# Tuning an antibody against ribonuclease VapC

A histidine projects from a helix of ribonuclease VapC, an Actinomycetes protein, into a cluster of aromatic rings supplied by both chains of an antibody Fv. Around it, the site mixes charged side chains with a stretch of small, mostly nonpolar residues.

Target sequence: MIIADTNVVSELMRREPDGAVVAWSEALARHEVGITAITVEEIERGIGRLPQGHRRDDLARRWQSIIDHHADGVLPYDESAARATARLLVKAEAAGRTISLADAEIAGICLALASDLATRNVKDFRDIEGLTVIDPWLT

Starting antibody: VH: QVQLLESGAVLARPGTSVKISCKASGFGLEYFAMHWVKQRPGQGLEWIGGNFVKLGKLMYDPKFQGRVTITADTSTSTVFMELSSLRSEDTAVYYCARFLLFALDYWGQGTLVTVSS VL: DIQMTQSPSSLSASVGDRVTITCKASQDIDNYLSWYQQKPEKAPKSLIYYAKYLEDGVPSRFSGSGSGTDYTLTISSLQPEDFATYYCLQNEELPWTFGGGTKVEIK

Backbone model:
């Protein structure tokens, strides 16, 4: 399983998504791609901040089609993920590195599930031991 | 802005071949499946086939396999459909269309092919 | 091959009417169905993707519903500009197949 970061999912919601990301997504079966509950919160919060109008409605429909397509694949932030997240945050702080709580939680889910991460922000995750990171824009 | 511009109308004789083009602009052709759809006068839509260059996928409806060749030239951002051994029932408008995730979201204007003896 | 049975083949309706068009698949297509509008001498236009989601700029009077083998396009209040032929397309498996079309005429 490959877990799609929020920036990968939000790219697929664009009217004209990057072609490399589209090709990457369409090469995978729906069960080969996971979406975390953290990403659900981030995307729905982002849409909710938009003023009412056709752009908000268009994004909401595109989002709903993606989440509906992956309905069985929304991955929880559970106890195992939380323990992995706590370890990587403490390690990052001790090394003087900054990682957002959301990114750390997504990485924690990946580690708990022994799953790779697809993201544009490879450098934000490259120092996390045991995590393989894939950049769909470079395929 | 995404655009698909097809080649002009063709008048052809039975037994010959026609090659029509579809020039894509506003997106990288190799990253999207490009499809061809037939519509005979007064009739419905009929899927012919498609090409997804990046994934190396060529797809044909068996009814057209053997007479249709779909190719692409990514350097000119152009998809081609060649139909051989033309018959009167090949008289139709031929559309190219881009596939994005769940649907054919952009269509060319259509190319009329007329086969007459 | 998946056969798509679209009904009715044609209909006449008045402005303001609710119009319902159905497509039945010969096997489960798991919402891999899209709806297209075609006006005379024009290319088809994508209306609805993945059974029920409107394309950008499509008026909210259009809606899609259904699952499995049975799918429906609804126009809640028919407008003069909705005079067109409507097609469904399944893309669950190759070869992709269109429904036979529904010609909507305004009385």
């Amino acid at each position: 399983m490959i877990i799609a970061d929020t920036n990968v999912v939000s790219e697929l919601m664009r009217r004209e998504p990057d072609g490399a990301v589209v090709a990457w997504s369409e090469a995978l079966a729906r069960h080969e791609v996971g979406i975390t509950a953290i990403t659900v919160e981030e995307i729905e919060r982002g849409i909710g901040r938009l003023p009412q109008g056709h752009r908000r409605d268009d994004l909401a429909r595109r989002w709903q089609s993606i989440i509906d397509h992956h309905a069985d694949g929304v991955l929880p932030y559970d106890e195992s993920a939380a323990r992995a997240t706590a370890r990587l945050l403490v390690k990052a702080e001790a090394a003087g590195r900054t990682i957002s709580l959301a990114d750390a939680e997504i990485a924690g889910i990946c580690l708990a599930l022994a799953s790779d991460l697809a993201t544009r922000n490879v450098k934000d995750f490259r120092d996390i031991e045991g995590l393989t990171v894939i950049d769909p824009w470079l395929t | 802005q995404v655009q698909l511009l097809e080649s002009g109308a063709v008048l052809a004789r039975p037994g010959t071949s026609v090659k029509i083009s579809c020039k894509a602009s506003g997106f990288g052709l190799e990253y999207f499946a490009m499809h061809w759809v037939k519509q005979r006068p007064g009739q419905g839509l009929e899927w012919i086939g498609g090409n997804f260059v990046k994934l190396g996928k060529l797809m044909y409806d068996p009814k057209f396999q053997g007479r249709v060749t779909i190719t692409a030239d990514t350097s000119t951002s152009t998809v081609f459909m060649e139909l051989s051994s033309l018959r009167s029932e090949d008289t139709a408008v031929y559309y190219c269309a881009r596939f994005l995730l769940f649907a054919l979201d952009y269509w060319g204007q259509g190319t009329l092919v007329t086969v007459s003896s | 091959d998946i056969q798509m049975t679209q009904s009715p083949s044609s209909l006449s309706a008045s402005v303001g009417d609710r119009v319902t068009i159905t497509c039945k698949a010969s096997q489960d297509i798991d919402n891999y169905l899209s709806w297209y509008q075609q006006k005379p001498e024009k290319a088809p236009k994508s209306l609805i993707y993945y059974a029920k989601y409107l394309e950008d700029g499509v008026p909210s009077r259009f809606s899609g519903s259904g699952s499995g083998t049975d799918y429906t396009l609804t126009i809640s209040s028919l407008q003069p500009e909705d005079f067109a032929t409507y097609y469904c397309l399944q893309n669950e498996e190759l070869p992709w197949t269109f429904g036979g079309g529904t010609k909507v005429e305004i009385k």

HC and LC mark residues of the antibody's heavy and light chains, numbered sequentially along each chain and not by a standard antibody scheme. All structures and effects on binding described here are computed, and none has been checked by experiment.

In the starting model, that histidine, target H69, meets HC F102, LC Y32 and LC Y50. The heavy chain mostly covers the target from R15 to A27, while the light chain lies along the helix running from target D58 to H69 and also reaches target R30.

## CDR-H3 and the surrounding loops

The first trial, HC L100K + LC Y53T, ranks far worse than the starting design. HC L100 in CDR-H3 rests against target P17 and V22, while LC Y53 in CDR-L2 lies over target Q64 and S65 and hydrogen-bonds to D68. The variant cannot be placed reliably on the target, so its contacts are unknown. Lysine brings a charge to a nonpolar patch, and threonine lacks the reach of tyrosine, so either change could be responsible.

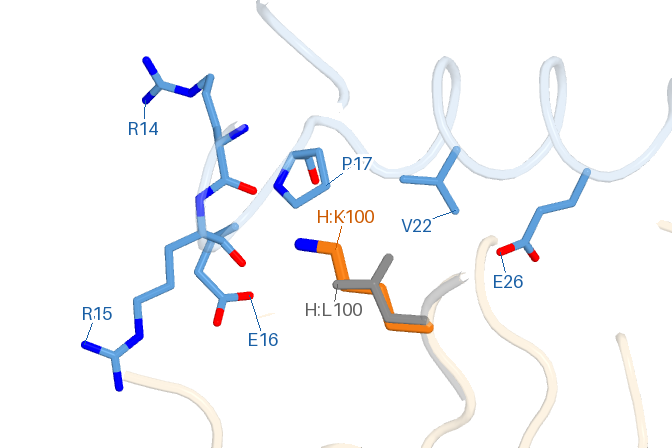
HC L100K is overlaid on the earlier pose near target R15, E16, P17 and V22, with the old side chain gray, the new one orange and target residues blue. These views use one predicted model apiece and draw its polar contacts as dashes; the discussion ignores those that don't recur across predictions.

Next, HC G28A is predicted to boost binding. Neither glycine nor alanine at this CDR-H1 position keeps a steady contact with the target, although across the interface LC Y53 gains a hydrogen bond to the backbone of target Q64. Local contacts do not explain the gain. Alanine allows fewer backbone conformations than glycine, so it may steady the loop. The change is carried forward in the best design so far.

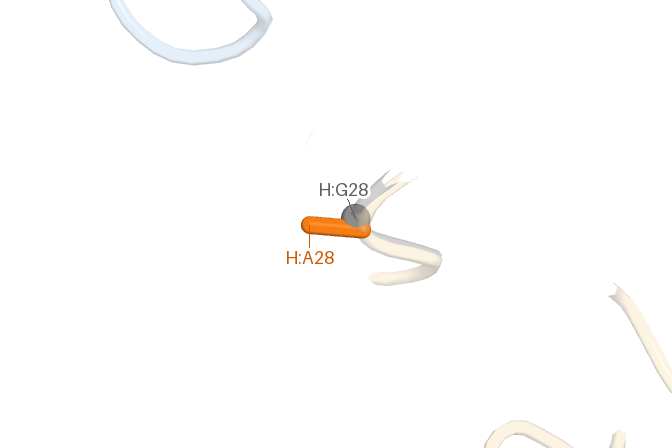
HC G28A is shown with no target residue near enough to draw.

With HC A103S, the ranking stays about level with the best design so far. This CDR-H3 residue has no lasting contact with the target before or after the change. The added hydroxyl seems to bring neither a benefit nor a cost, and alanine stays.

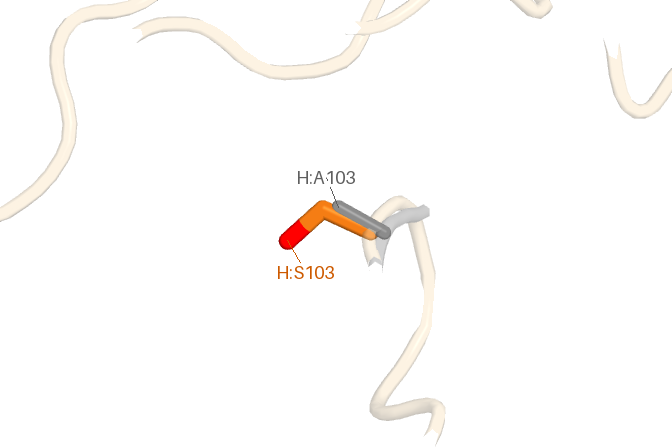
HC A103S appears without target residues, as none lies close enough.

LC Y50N is expected to hurt. The tyrosine in CDR-L2 hydrogen-bonds to target R30 and leans against D68 and H69. Asparagine gives these up and bonds to the side chain and backbone of target S65.

The neighbors adjust too: HC F102 picks up target S65, LC K52 forms a salt bridge with target D68, and LC Y53 reaches target R61, while LC Y32 loses its hydrogen bond to target H69. The new contacts apparently do not repay the losses around target H69 and R30, a reminder that gaining contacts need not improve a design. Tyrosine is retained.

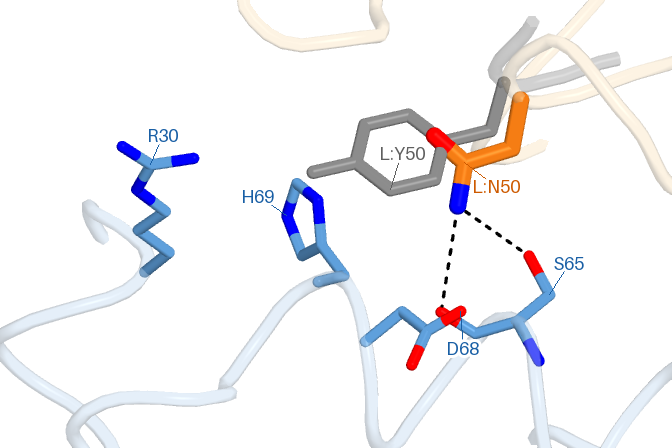
LC Y50N is shown with target R30, S65, D68 and H69.

## The heavy chain along target R15 to A27

The pair HC F52S + HC Y106G is computed to be strongly unfavorable. In the best design so far, HC F52 in CDR-H2 sits against target A23 and E26, whereas HC Y106 in CDR-H3 only grazes target R15. No dependable bound arrangement emerges for the variant. Removing the ring at HC 52 plausibly leaves a gap, and glycine at HC 106 may loosen its loop, but this trial cannot separate the effects.

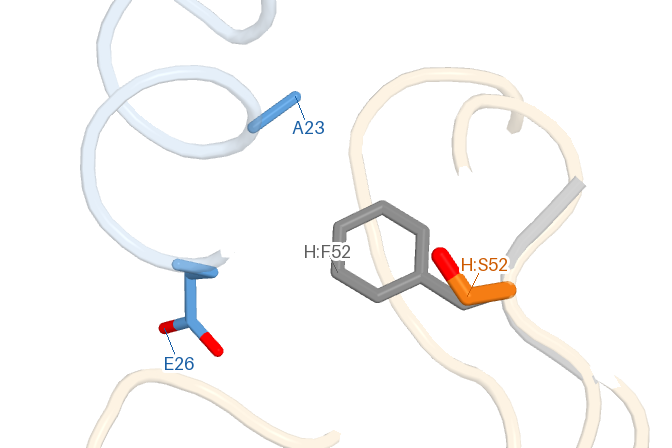
HC F52S is superimposed on the earlier pose beside target A23 and E26.

On its own, HC Y31M is predicted to diminish binding sharply. The CDR-H1 tyrosine covers target G19 and A20, while methionine keeps only the contact with G19. Glycine and alanine leave the surface of a helix exposed and fairly flat, which suits a broad, rigid ring. A flexible methionine probably covers it less well, though the penalty is larger than the modest loss of contact would suggest.

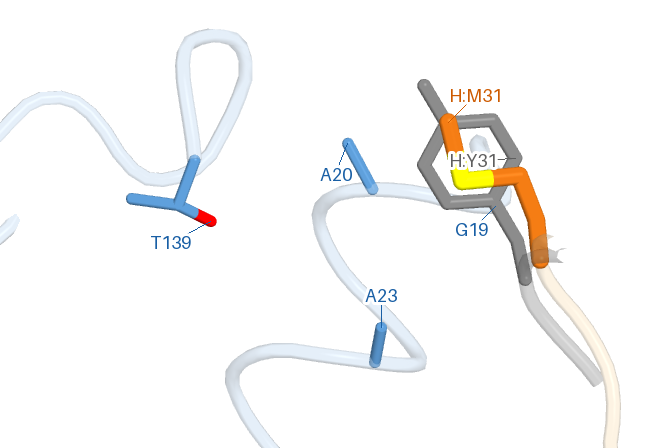
HC Y31M is drawn with target G19, A20, A23 and T139.

HC F52Y + HC K54I ranks better than the best design so far. The ring at HC 52 still lies against target A23 and E26, and its new hydroxyl hydrogen-bonds to E26. Nearby in CDR-H2, HC K54 contacts target A23 and T139, whereas the isoleucine replacing it just brushes A23. Elsewhere, LC D56 loses a salt bridge with target R15.

Adding a hydrogen bond to a carboxylate while preserving the ring's fit is an attractive explanation. However, the changes arrive together, so the credit cannot be assigned to either one. Both are carried forward alongside HC G28A.

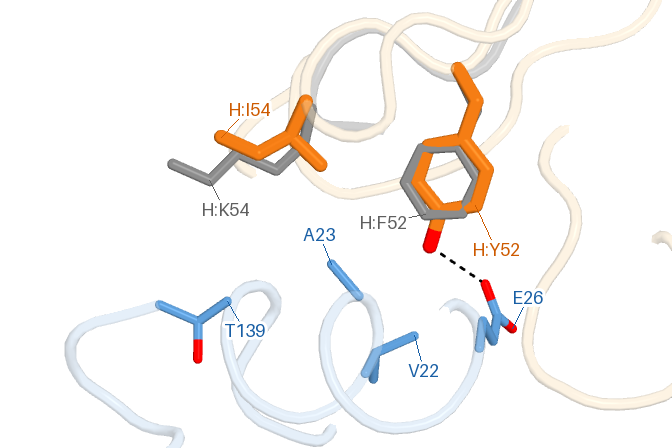
HC F52Y + HC K54I is shown with target V22, A23, E26 and T139.

HC R98H is expected to hurt badly. The arginine at the base of CDR-H3 forms a salt bridge with target E16, and with histidine there the model finds no convincing placement for the antibody. Histidine is shorter and mostly uncharged at neutral pH, so it is unlikely to sustain that pairing. The positive charge may be especially useful because the acidic HC D105 also lies near target E16.

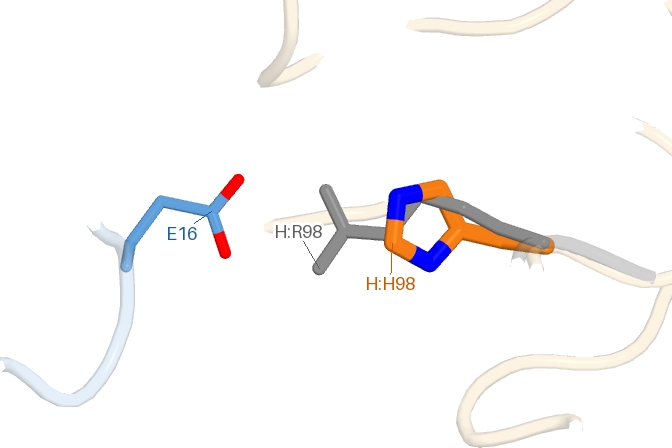
HC R98H is laid over the earlier pose next to target E16.

Combining HC Y31N + LC Y49V gives a design that ranks far worse. It removes both the ring covering target G19 and A20 and the framework tyrosine that rests on target S65. The resulting complex is too uncertain for new contacts to be read. The outcome agrees with the methionine trial in suggesting that HC 31 needs a broad side chain, but the shorter valine at LC 49 may contribute as well.

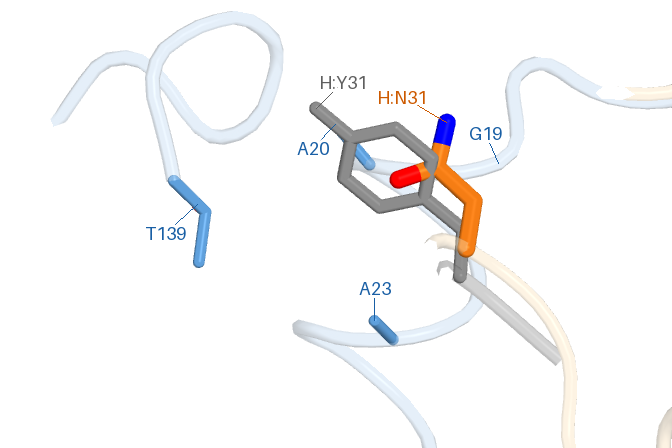
HC Y31N is placed on the earlier pose with target G19, A20, A23 and T139.

The single change HC Y52S is computed to be unfavorable. Tyrosine contacts target A23 and E26 and hydrogen-bonds to the latter, while serine makes no persistent contact. LC D56 regains its salt bridge with target R15, but the design still falls behind. A hydroxyl seems useful at HC 52 only when a ring carries it out to the target. This supports keeping tyrosine, though it does not measure tyrosine against phenylalanine.

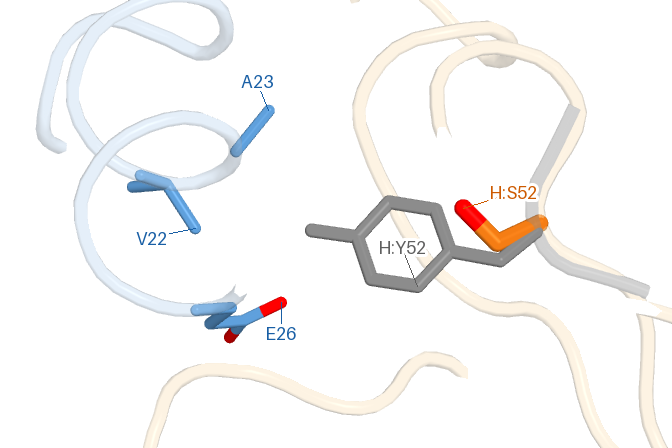
HC Y52S is seen alongside target V22, A23 and E26.

## CDR-H3 at the center of the site

HC F102H is predicted to diminish binding greatly. Phenylalanine presses against target H69 within the aromatic cluster, and the histidine variant has no trustworthy bound model. Although histidine is also aromatic, it is smaller and more polar, and it costs more to withdraw from water. The position appears to need a nonpolar ring.

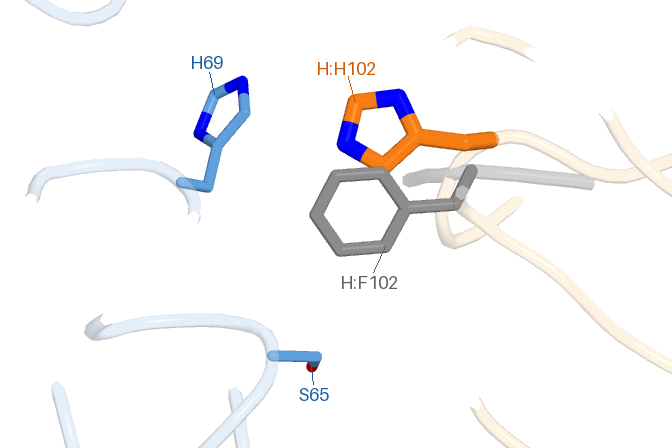
HC F102H is overlaid on the earlier pose near target S65 and H69.

The trial of HC L55T + HC F99R comes out as highly unfavorable in the computation. HC L55 in CDR-H2 touches target A27, and HC F99 in CDR-H3 lies against target E26. Where the replacements would sit is unresolved. Arginine might look like a natural partner for a glutamate, but a salt bridge needs suitable geometry, and target E26 already bonds to HC Y52 and the backbone of HC L101. Crowding there, or lost nonpolar contact at either position, could account for the result.

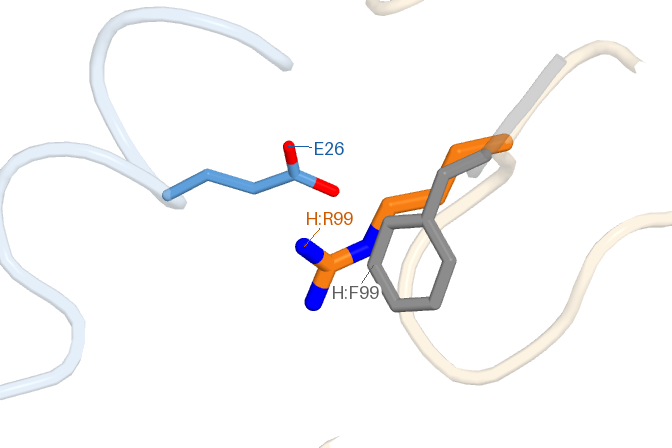
HC F99R is shown with target E26.

HC R98Y ranks far below the best design so far. The arginine that pairs with target E16 is again removed, and again the antibody has no well-defined position on the target. Tyrosine is longer than histidine and can donate a hydrogen bond, but it has no positive charge. Together, the two replacements suggest that this spot depends on the charge of arginine, and perhaps its shape.

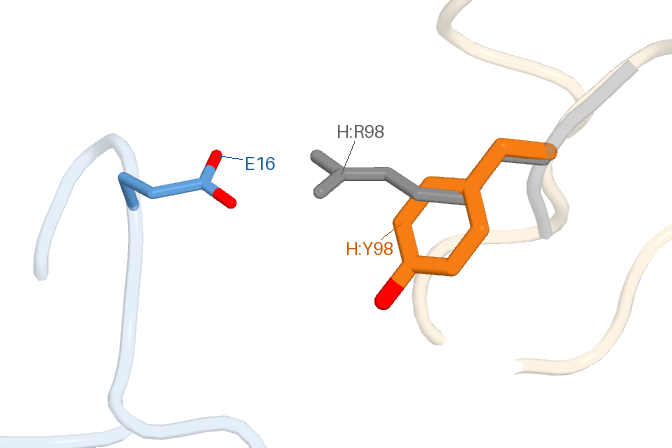
HC R98Y is superimposed on the earlier pose beside target E16.

## CDR-L2 and CDR-H1 on the flanks

LC D56E is computed to be roughly neutral. The CDR-L2 aspartate forms salt bridges with target R61 and R62 while sitting against the similarly charged target D58. The longer glutamate instead contacts target R15 and forms a salt bridge there, remaining close to D58. The exchange of arginine partners seems to balance out, and aspartate is kept.

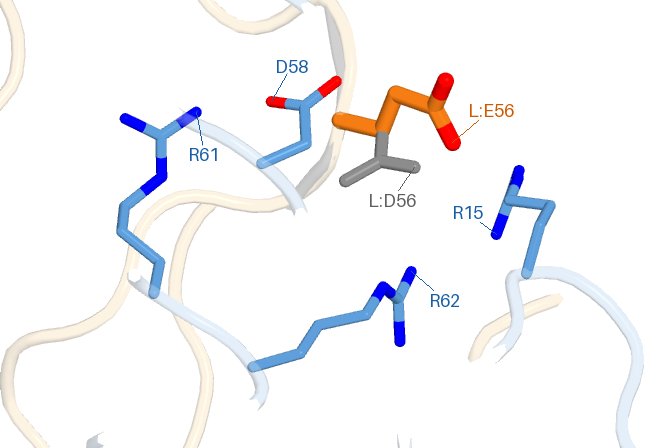
LC D56E is drawn among target R15, D58, R61 and R62.

Together, HC F32V + LC Y53T are expected to hurt severely. HC F32 covers target G19 and V22, and LC Y53 spans target Q64 and S65 while bonding to D68. The variant yields no reliable picture of the complex. Both changes replace a ring with a short, branched side chain that probably cannot reach as far. LC Y53T has now appeared in two poorly ranked pairs, but never alone, so its own cost remains unknown.

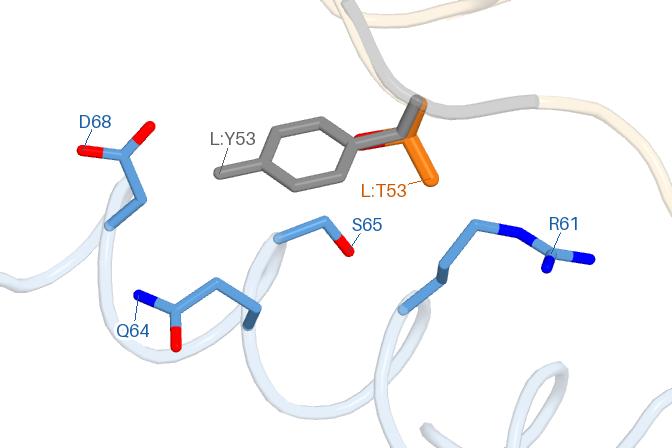
LC Y53T is set on the earlier pose with target R61, Q64, S65 and D68.

LC D56Y leaves predicted binding about where it is. Tyrosine rests against target R15 and D58, giving up the salt bridges to R61 and R62 but also removing the like-charge pairing with D58. LC E55 gains a salt bridge with target R62, and LC Y50 loses its hydrogen bond to target R30. As with glutamate, gains and losses appear to cancel in this charged region, and the change is not adopted.

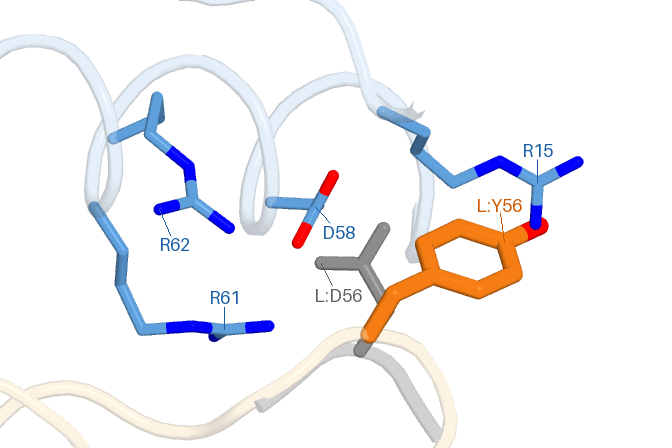
LC D56Y is shown with target R15, D58, R61 and R62.

## The whole interface

The best design overall carries HC G28A + HC F52Y + HC K54I and ranks far better than the starting antibody.

Final antibody: VH: QVQLLESGAVLARPGTSVKISCKASGFALEYFAMHWVKQRPGQGLEWIGGNYVILGKLMYDPKFQGRVTITADTSTSTVFMELSSLRSEDTAVYYCARFLLFALDYWGQGTLVTVSS VL: DIQMTQSPSSLSASVGDRVTITCKASQDIDNYLSWYQQKPEKAPKSLIYYAKYLEDGVPSRFSGSGSGTDYTLTISSLQPEDFATYYCLQNEELPWTFGGGTKVEIK

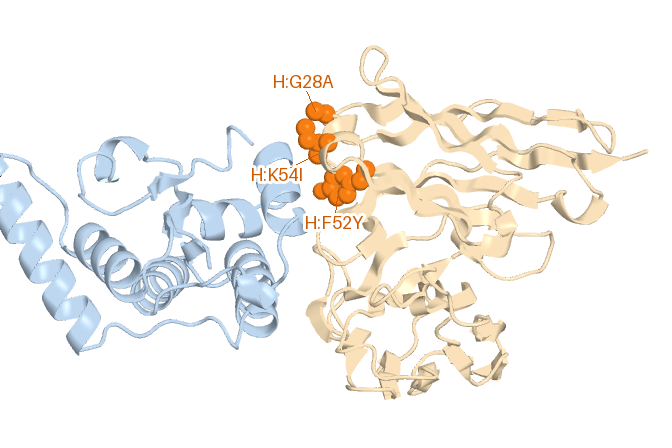
The whole final complex shows the target in pale blue and the antibody in pale orange, with the side chains of HC G28A, HC F52Y and HC K54I as orange spheres.

The predictions favor a binder that lays aromatic rings over this target's helices and matches its exposed charges. The clearest preferences, each supported by a single change, are arginine at HC 98 for target E16, tyrosine at HC 31 over target G19 and A20, and phenylalanine at HC 102 against target H69. Tyrosine is also favored at LC 50, between target R30, D68 and H69, and at HC 52, where it reaches target E26. Away from direct contact, alanine is preferred to glycine at HC 28.

The evidence is less direct for keeping HC F32, HC L55, HC F99, HC L100, HC Y106, LC Y49 and LC Y53, and for choosing isoleucine at HC 54, because these positions change only in pairs. HC 103 tolerates serine and LC 56 tolerates glutamate or tyrosine, with no predicted gain. The models argue against shrinking the contacting rings, making the nonpolar contacts more polar, or removing the positive charge that faces target E16.